# Editing a nanobody against a DUF1918 domain-containing protein

Target, a DUF1918 domain-containing protein from Micrococcaceae: MPVDKNTVVHSCHELTAGDEIVARSMGSLVHRGRVAERVPDHGLFWIMDELSGGRRLLDMSDLEIVRVPSAAIPANTNTEQTAD

Starting nanobody (both chains are numbered sequentially): QVQLQESGGGLVQAGGSLRLSCAASRSLSAFSAMNWYRQPPGMQRELVATITRGGNTYYADSVKGRFTISRDRARNTVYLQMNSLKPEDTGVYYCNAELYDLLLGLVIDYWGQGTQVTVSS

Here is the predicted structure of the unmutated complex.
Amino acid sequence: MPVDKNTVVHSCHELTAGDEIVARSMGSLVHRGRVAERVPDHGLFWIMDELSGGRRLLDMSDLEIVRVPSAAIPANTNTEQTAD
Amino acid sequence: QVQLQESGGGLVQAGGSLRLSCAASRSLSAFSAMNWYRQPPGMQRELVATITRGGNTYYADSVKGRFTISRDRARNTVYLQMNSLKPEDTGVYYCNAELYDLLLGLVIDYWGQGTQVTVSS
């Protein structure tokens, strides 16, 4: 399997600022964004939510969080190609 | 399609207390989170407190230990108990509900009209 696979996240300890994530509720995508910071308590963390355009506080106990490959971050003009 | 109505604002002296209410037009279980925001005079709206569907709470540092968010599911109402009020707590307080729109794959925010809180020295 290729590197940079989607990874289900089970704990805030698995998240690092800058990680790209998608969040699902009942199988449906409801958030996409970049981890900004963790809150010290209870599995809460902030993202910069790309769908809503602002900061949003997520609760891991209510969502399935999946880390997605960083190839979706074209910071340079020479982004790594993932298969296209 | 979701209506939120705030109440309980008013004028209060520093050190006083107020309890804000936000009545929702549908079950609170439909919302992924309920929030209180405030907009101080001439400033941007800022998050004050959150209660998530799972019951987890978050507070801005400026209000921790003084404000408590809670909910009454039977009345579809969220509360903000504000104690030890300071002049800097003055502003319009807005209730906000987050609803997952599974068809569009996004979160929709619903807002109340706001209730004024004025804390005099």
């Amino acid at each position: 399997m290729p590197v940079d696979k989607n990874t289900v996240v089970h704990s805030c300890h698995e998240l690092t600022a800058g990680d790209e994530i998608v969040a699902r509720s009942m199988g449906s995508l409801v958030h996409r964004g970049r981890v900004a910071e963790r809150v010290p308590d209870h599995g809460l963390f902030w993202i910069m939510d790309e769908l809503s355009g602002g900061r949003r506080l997520l609760d891991m106990s209510d969502l399935e969080i999946v880390r997605v490959p960083s190839a979706a971050i074209p910071a340079n003009t020479n982004t790594e190609q993932t298969a296209d | 399609q979701v209506q939120l109505q705030e109440s309980g604002g008013g004028l209060v002296q520093a050190g006083g207390s107020l309890r804000l209410s936000c009545a929702a037009s549908r079950s609170l279980s439909a919302f992924s989170a309920m929030n209180w925001y405030r907009q101080p005079p001439g400033m941007q709206r800022e998050l004050v407190a959150t209660i998530t569907r799972g019951g987890n709470t978050y507070y801005a540092d400026s209000v921790k230990g003084r404000f408590t968010i809670s909910r009454d599911r039977a009345r579809n109402t969220v509360y903000l108990q504000m104690n030890s009020l300071k002049p800097e707590d003055t502003g319009v307080y807005y209730c906000n509900a987050e609803l997952y729109d599974l068809l569009l794959g996004l979160v929709i925010d619903y807002w109340g009209q706001g209730t004024q809180v004025t804390v005099s020295s």

All structures and changes in binding here are computed, not measured.

## Tyr58 to Asp, Tyr100 to Phe

Tyr58 in CDR2 rests against target Val39, Trp46 and Leu57, while Tyr100 in CDR3 meets target Ser25, Val30, His31 and Leu63. These binder edits are predicted to weaken binding sharply. No reliable pose emerges, and the parent sequence stays. Asp puts a charge against a hydrophobic patch, a plausible cost, though the two edits cannot be separated.

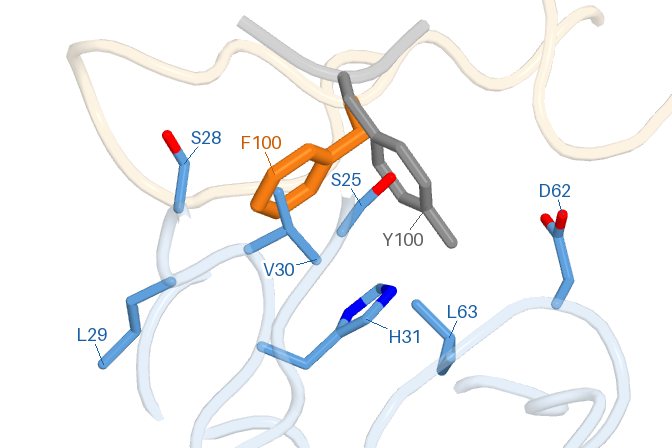
Tyr100 to Phe, overlaid on the parent pose near target Ser25, Val30, His31 and Leu63, with the old side chain gray, the new orange and target residues blue. In every panel, a dashed line is a polar contact in that particular model; the text follows the consensus of the predictions, so the two can differ.

## Arg53 to His, Asp109 to Asn

Both original residues form salt bridges: Arg53 in CDR2 with target Asp62, and Asp109 in CDR3 with target Arg56. Calculations indicate that the edits strongly disfavor complex formation. The candidate has no dependable pose and is dropped. Asn is neutral and His mostly so, which probably costs both charge pairs.

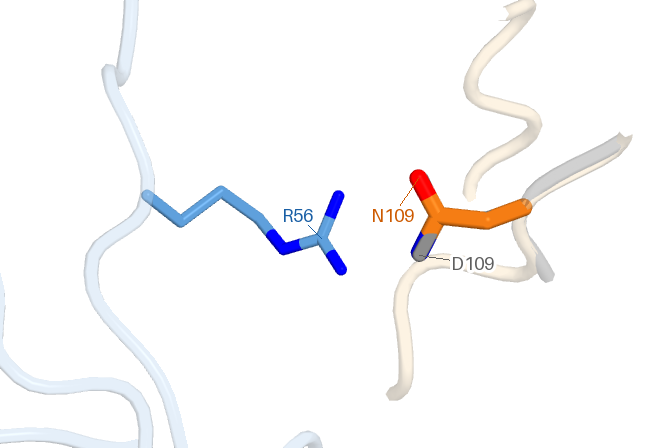
Asp109 to Asn, overlaid on the parent pose beside target Arg56.

## Arg53 to Phe, Asp109 to Thr

The same partners of target Asp62 and Arg56 now become an aromatic ring and a short alcohol. I read this as a large predicted loss for binding. The pose is unresolved and the parent sequence stands. Neither replacement can supply the complementary charge.

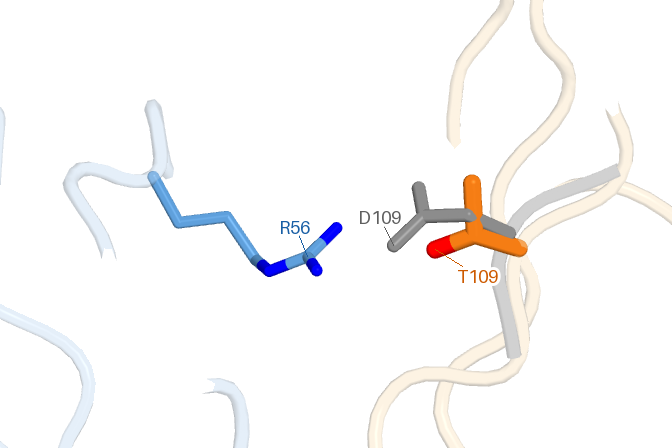
Asp109 to Thr, overlaid on the parent pose beside target Arg56.

## Arg53 to Lys, Asn56 to Tyr

Arg53 pairs with target Asp62. Binder Asn56, also in CDR2, touches target Leu44 and hydrogen-bonds to Asp59. The edits are predicted to weaken binding greatly, and are discarded without a trustworthy pose. Lys keeps the charge but lacks Arg's hydrogen-bonding geometry, and Tyr may be too large for Asn's place.

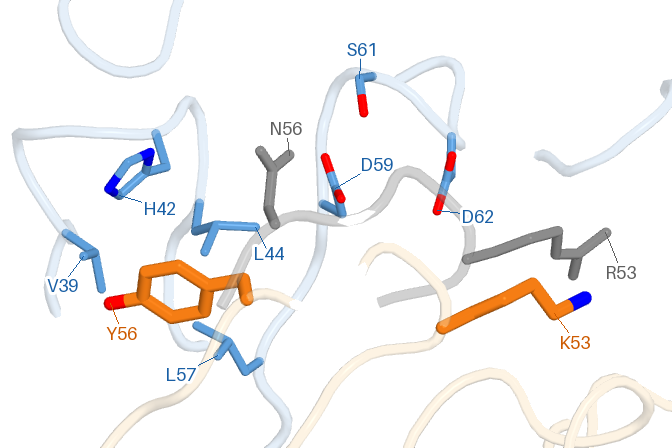
Asn56 to Tyr and Arg53 to Lys near target Leu44, Asp59 and Asp62.

## Tyr100 to Thr, Gly105 to Ser

Tyr100 covers target Ser25, Val30, His31 and Leu63, while Gly105 in CDR3 only grazes target Leu29, Val30 and Leu51. In the calculations, this pair disfavors the complex. No clear pose forms, so the parent sequence remains. Thr gives up the ring's broad surface, and Ser may restrict the loop.

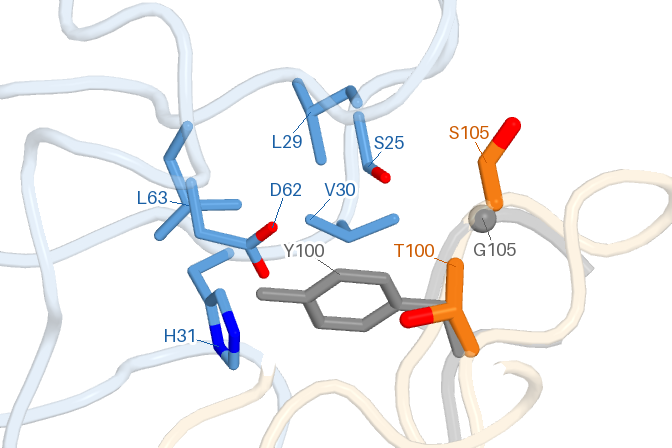
Tyr100 to Thr and Gly105 to Ser near target Leu29, Val30 and His31.

## Leu106 to Phe, Asp109 to Ser

Leu106 in CDR3 brushes target Leu29 and Val30, and Asp109 pairs with target Arg56. The result is a predicted loss for binding, with an uncertain pose, and neither edit is kept. The missing carboxylate is again a suspect, though the bulkier Phe may contribute.

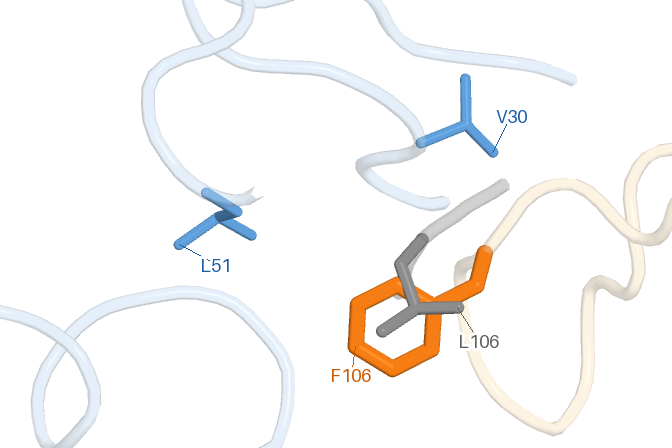
Leu106 to Phe near target Val30 and Leu51.

## Leu102 to Pro, Asp109 to Ala

Leu102 in CDR3 lies against target Ser28, and Asp109 bridges to target Arg56. These edits are expected to weaken binding severely. The candidate finds no convincing pose and is set aside. Every candidate lacking Asp109 has fallen behind, which points to the lost charge, although each carries another edit.

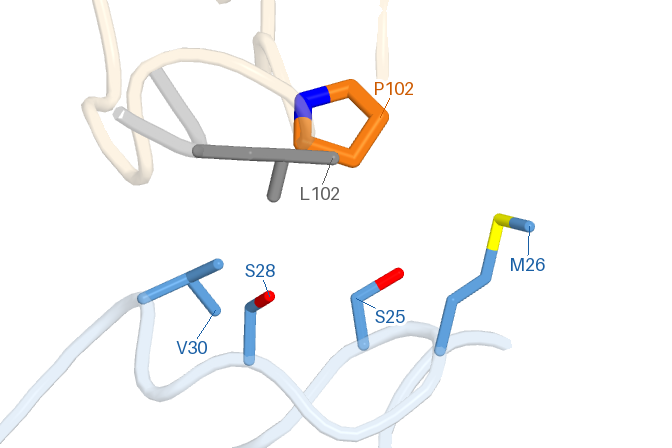
Leu102 to Pro near target Ser25, Met26, Ser28 and Val30.

## Asn56 to Tyr, Val107 to Glu

Binder Asn56 contacts target Leu44 and Asp59, while Val107 in CDR3 leans on target His31 and Arg56. The calculations strongly disfavor this complex, leaving its pose undefined and the parent sequence in place. Glu might seem to suit the nearby arginine, but it replaces a nonpolar contact. Tyr may also disrupt the hydrogen bond to target Asp59.

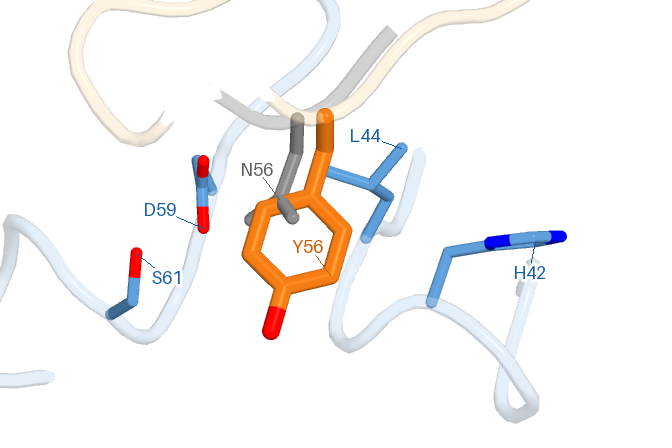
Asn56 to Tyr among target His42, Leu44, Asp59 and Ser61.

## Arg53 to Lys, Val107 to Ile

Both edits are conservative, changing the partner of target Asp62 and the side chain against target His31 and Arg56. I see a predicted loss for binding, and the parent sequence stays. Without a credible pose the cause is unclear, but charge alone may not suffice at binder position 53, or space at 107 may be tight.

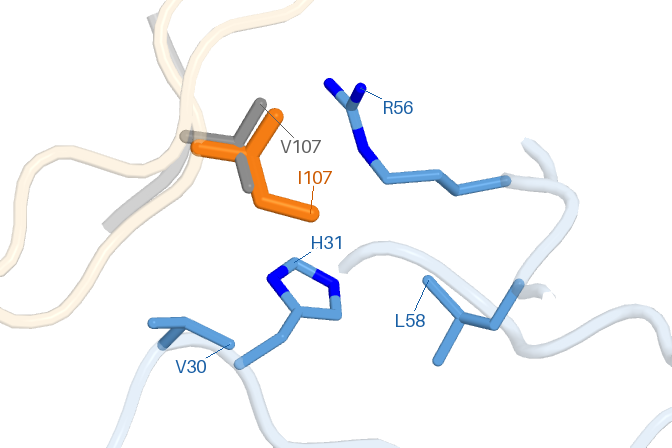
Val107 to Ile near target Val30, His31, Arg56 and Leu58.

## Gly54 to Ala, Tyr58 to Trp

Gly54 in CDR2 skims target Asp59, and Tyr58 sits on target Val39, Trp46 and Leu57. Together the edits are predicted to strengthen binding, and this becomes the parent sequence. Trp58 keeps the same partners, while Ala54 lightly touches target Asp59 and Ser61. The larger ring may cover the hydrophobic patch more fully, though Ala could share the credit.

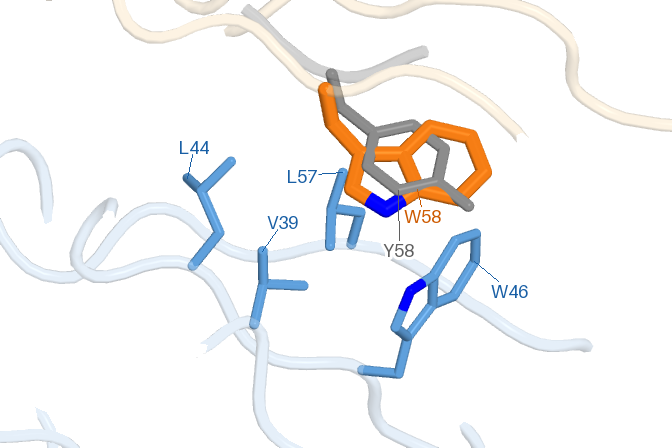
Tyr58 to Trp against target Val39, Leu44, Trp46 and Leu57.

## Ala33 to Val, Tyr100 to Phe

Ala33 in CDR1 has no consistent target contact, whereas Tyr100 meets target Ser25, Val30, His31 and Leu63. Calculations indicate that the pair disfavors complex formation, so it is not kept. Val33 just reaches target Leu57, and Phe100 retains only Val30. Binder Asn56 gains a hydrogen bond to target Ser61, but Leu102 loses its packing on target Ser28. Thinner CDR3 coverage may explain the decline.

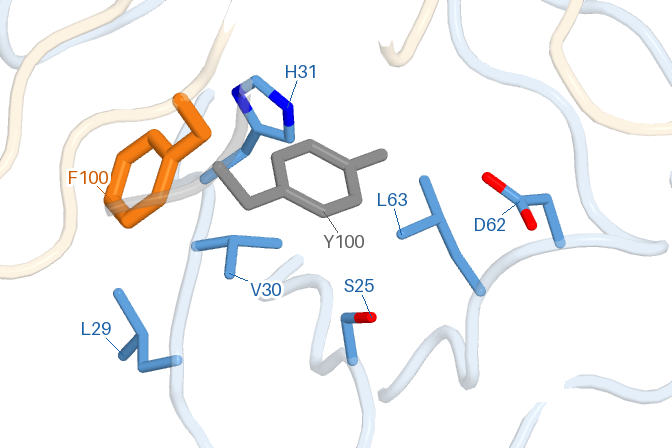
Tyr100 to Phe near target Ser25, Val30, His31 and Leu63.

## Ser32 to Leu, Tyr100 to Phe

Ser32 in CDR1 makes only glancing contact with target Asp62, and Tyr100 still covers target Ser25, Val30, His31 and Leu63. This comes out as a predicted gain for binding, and both edits join the parent sequence.

Leu32 settles on target Val30 and His31, while Phe100 shifts to Ser28, Leu29 and Val30. Binder Arg53 and Asn56 add hydrogen bonds to target Ser25 and Ser61, respectively, and Ala54 now rests on target Asp62. Binder Leu102 loosens from target Ser28. Leu32 seems to cover surface that the ring vacates, so the value of Phe100 probably depends on its neighbors.

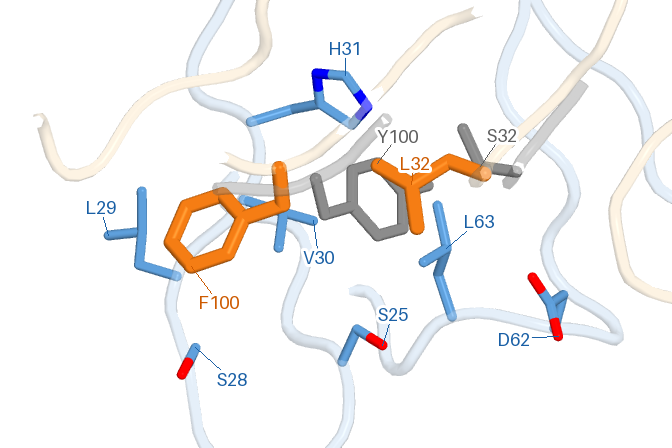
Tyr100 to Phe and Ser32 to Leu near target Ser28, Leu29, Val30 and His31.

## Leu32 to Phe, Glu98 to Gln

Leu32 contacts target Val30 and His31, and Glu98 in CDR3 forms a salt bridge with target Arg56. These edits are predicted to weaken binding and are dropped. Phe32 meets target Ser25, Val30 and Leu63 but leaves His31. Gln98 still touches and hydrogen-bonds to target Arg56, which may be a poor substitute for a charge pair.

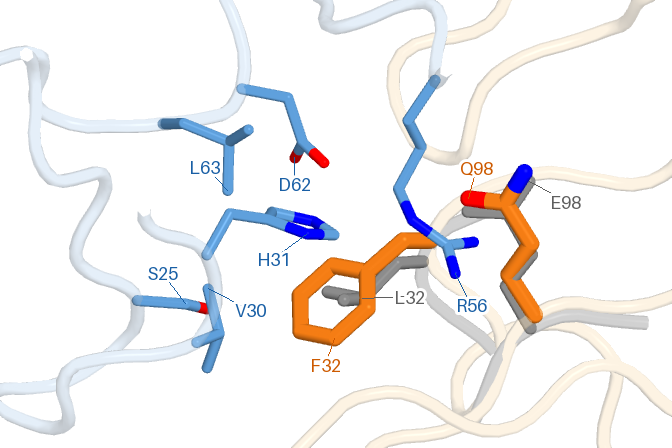
Leu32 to Phe and Glu98 to Gln near target Ser25, Val30, Arg56 and Leu63.

## Glu98 to Ala, Val107 to Tyr

Glu98 pairs with target Arg56, and Val107 now fits against target Val30, His31 and Arg56. The calculations heavily disfavor the complex, and the parent sequence holds. Ala98 hardly reaches target Arg56, and Tyr107 keeps only Val30 and His31. Binder Leu32 picks up target Leu63, but Phe100 loses its packing on target Ser28, Leu29 and Val30. The lost salt bridge and crowding by Tyr are both plausible causes.

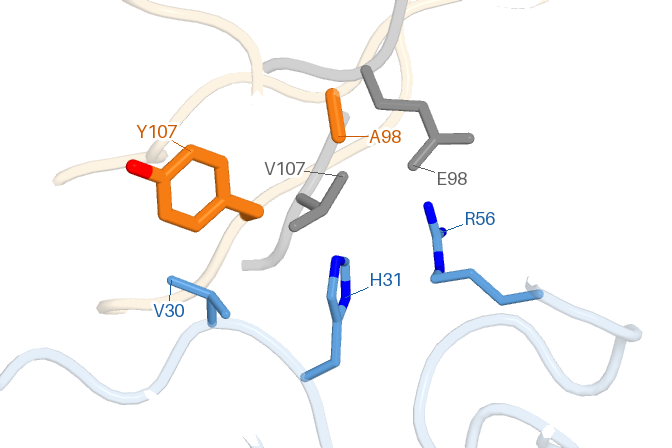
Val107 to Tyr and Glu98 to Ala near target Val30, His31 and Arg56.

## Ala33 to Val, Leu102 to Pro

Ala33 makes no lasting contact, and Leu102 by now only brushes target Ser28. I read the pair as a predicted gain for binding, and it enters the parent sequence. Val33 grazes target Leu57, and Pro102 has no persistent partner. The contacts do not explain the gain, though Pro might stiffen CDR3 in a useful shape. Both edits appeared earlier in losing candidates, so context evidently matters.

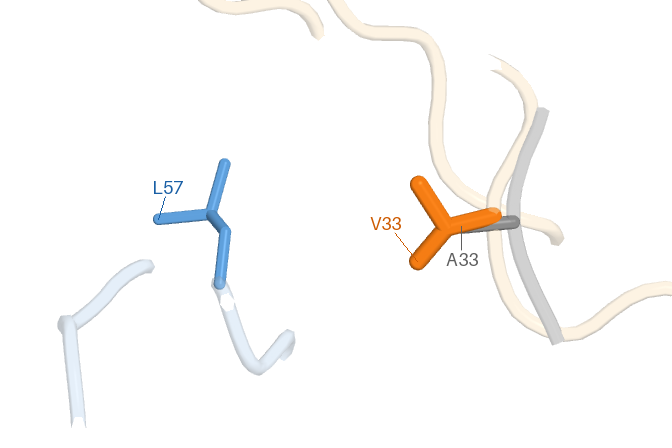
Ala33 to Val beside target Leu57.

## Leu32 to Ser, Glu98 to Asn

Leu32 rests on target Val30, and Glu98 bridges to target Arg56. The edits are predicted to weaken binding markedly, with no reliable pose, and are not kept. The candidate probably loses a hydrophobic contact and a charge pair at once.

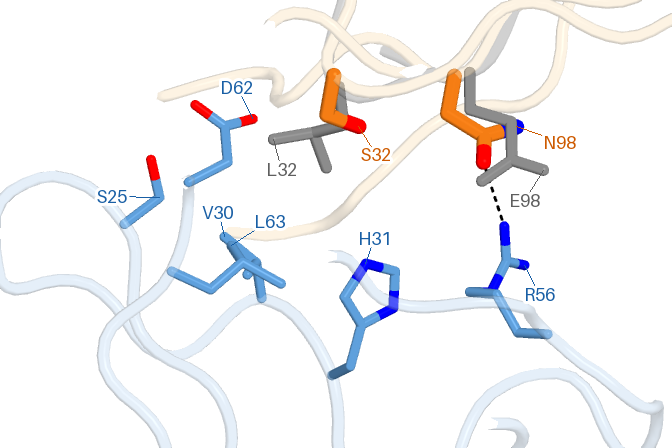
Leu32 to Ser and Glu98 to Asn near target Val30, His31 and Arg56.

## What this target wants from a binder

The best design carries Ser32 to Leu, Ala33 to Val, Gly54 to Ala, Tyr58 to Trp, Tyr100 to Phe and Leu102 to Pro. It has a confidently modelled interface and is predicted to bind far better than the start.

Final sequence: QVQLQESGGGLVQAGGSLRLSCAASRSLSAFLVMNWYRQPPGMQRELVATITRAGNTWYADSVKGRFTISRDRARNTVYLQMNSLKPEDTGVYYCNAELFDPLLGLVIDYWGQGTQVTVSS

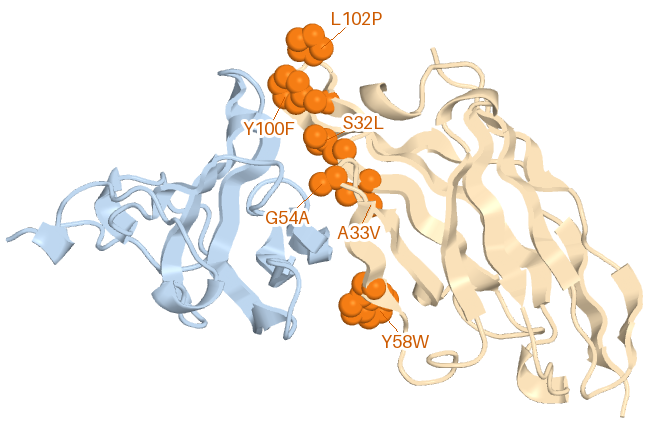
The final complex, with the target pale blue, the binder pale orange and side chains that differ from the start as orange spheres.

The predictions favor complementary charges: binder Glu98 and Asp109 at target Arg56, and binder Arg53 at target Asp62. Small polar side chains, binder Thr52 and Asn56, supply hydrogen bonds to target Asp59, with Asn56 also reaching Ser61.

They also favor nonpolar cover in two places. On target Val39, Trp46 and Leu57, a large aromatic at binder position 58 is supported by Thr50 and framework Leu47. Around target Ser28 to His31, binder Leu32 and Phe100 work together beside a compact Val107, while Leu106 meets target Leu51.

The predictions argue against neutralizing the salt bridges, swapping Arg53 even for Lys, putting charge at binder position 58, or enlarging binder positions 56 and 107. Because every candidate pairs two edits, these single-position preferences remain inferences.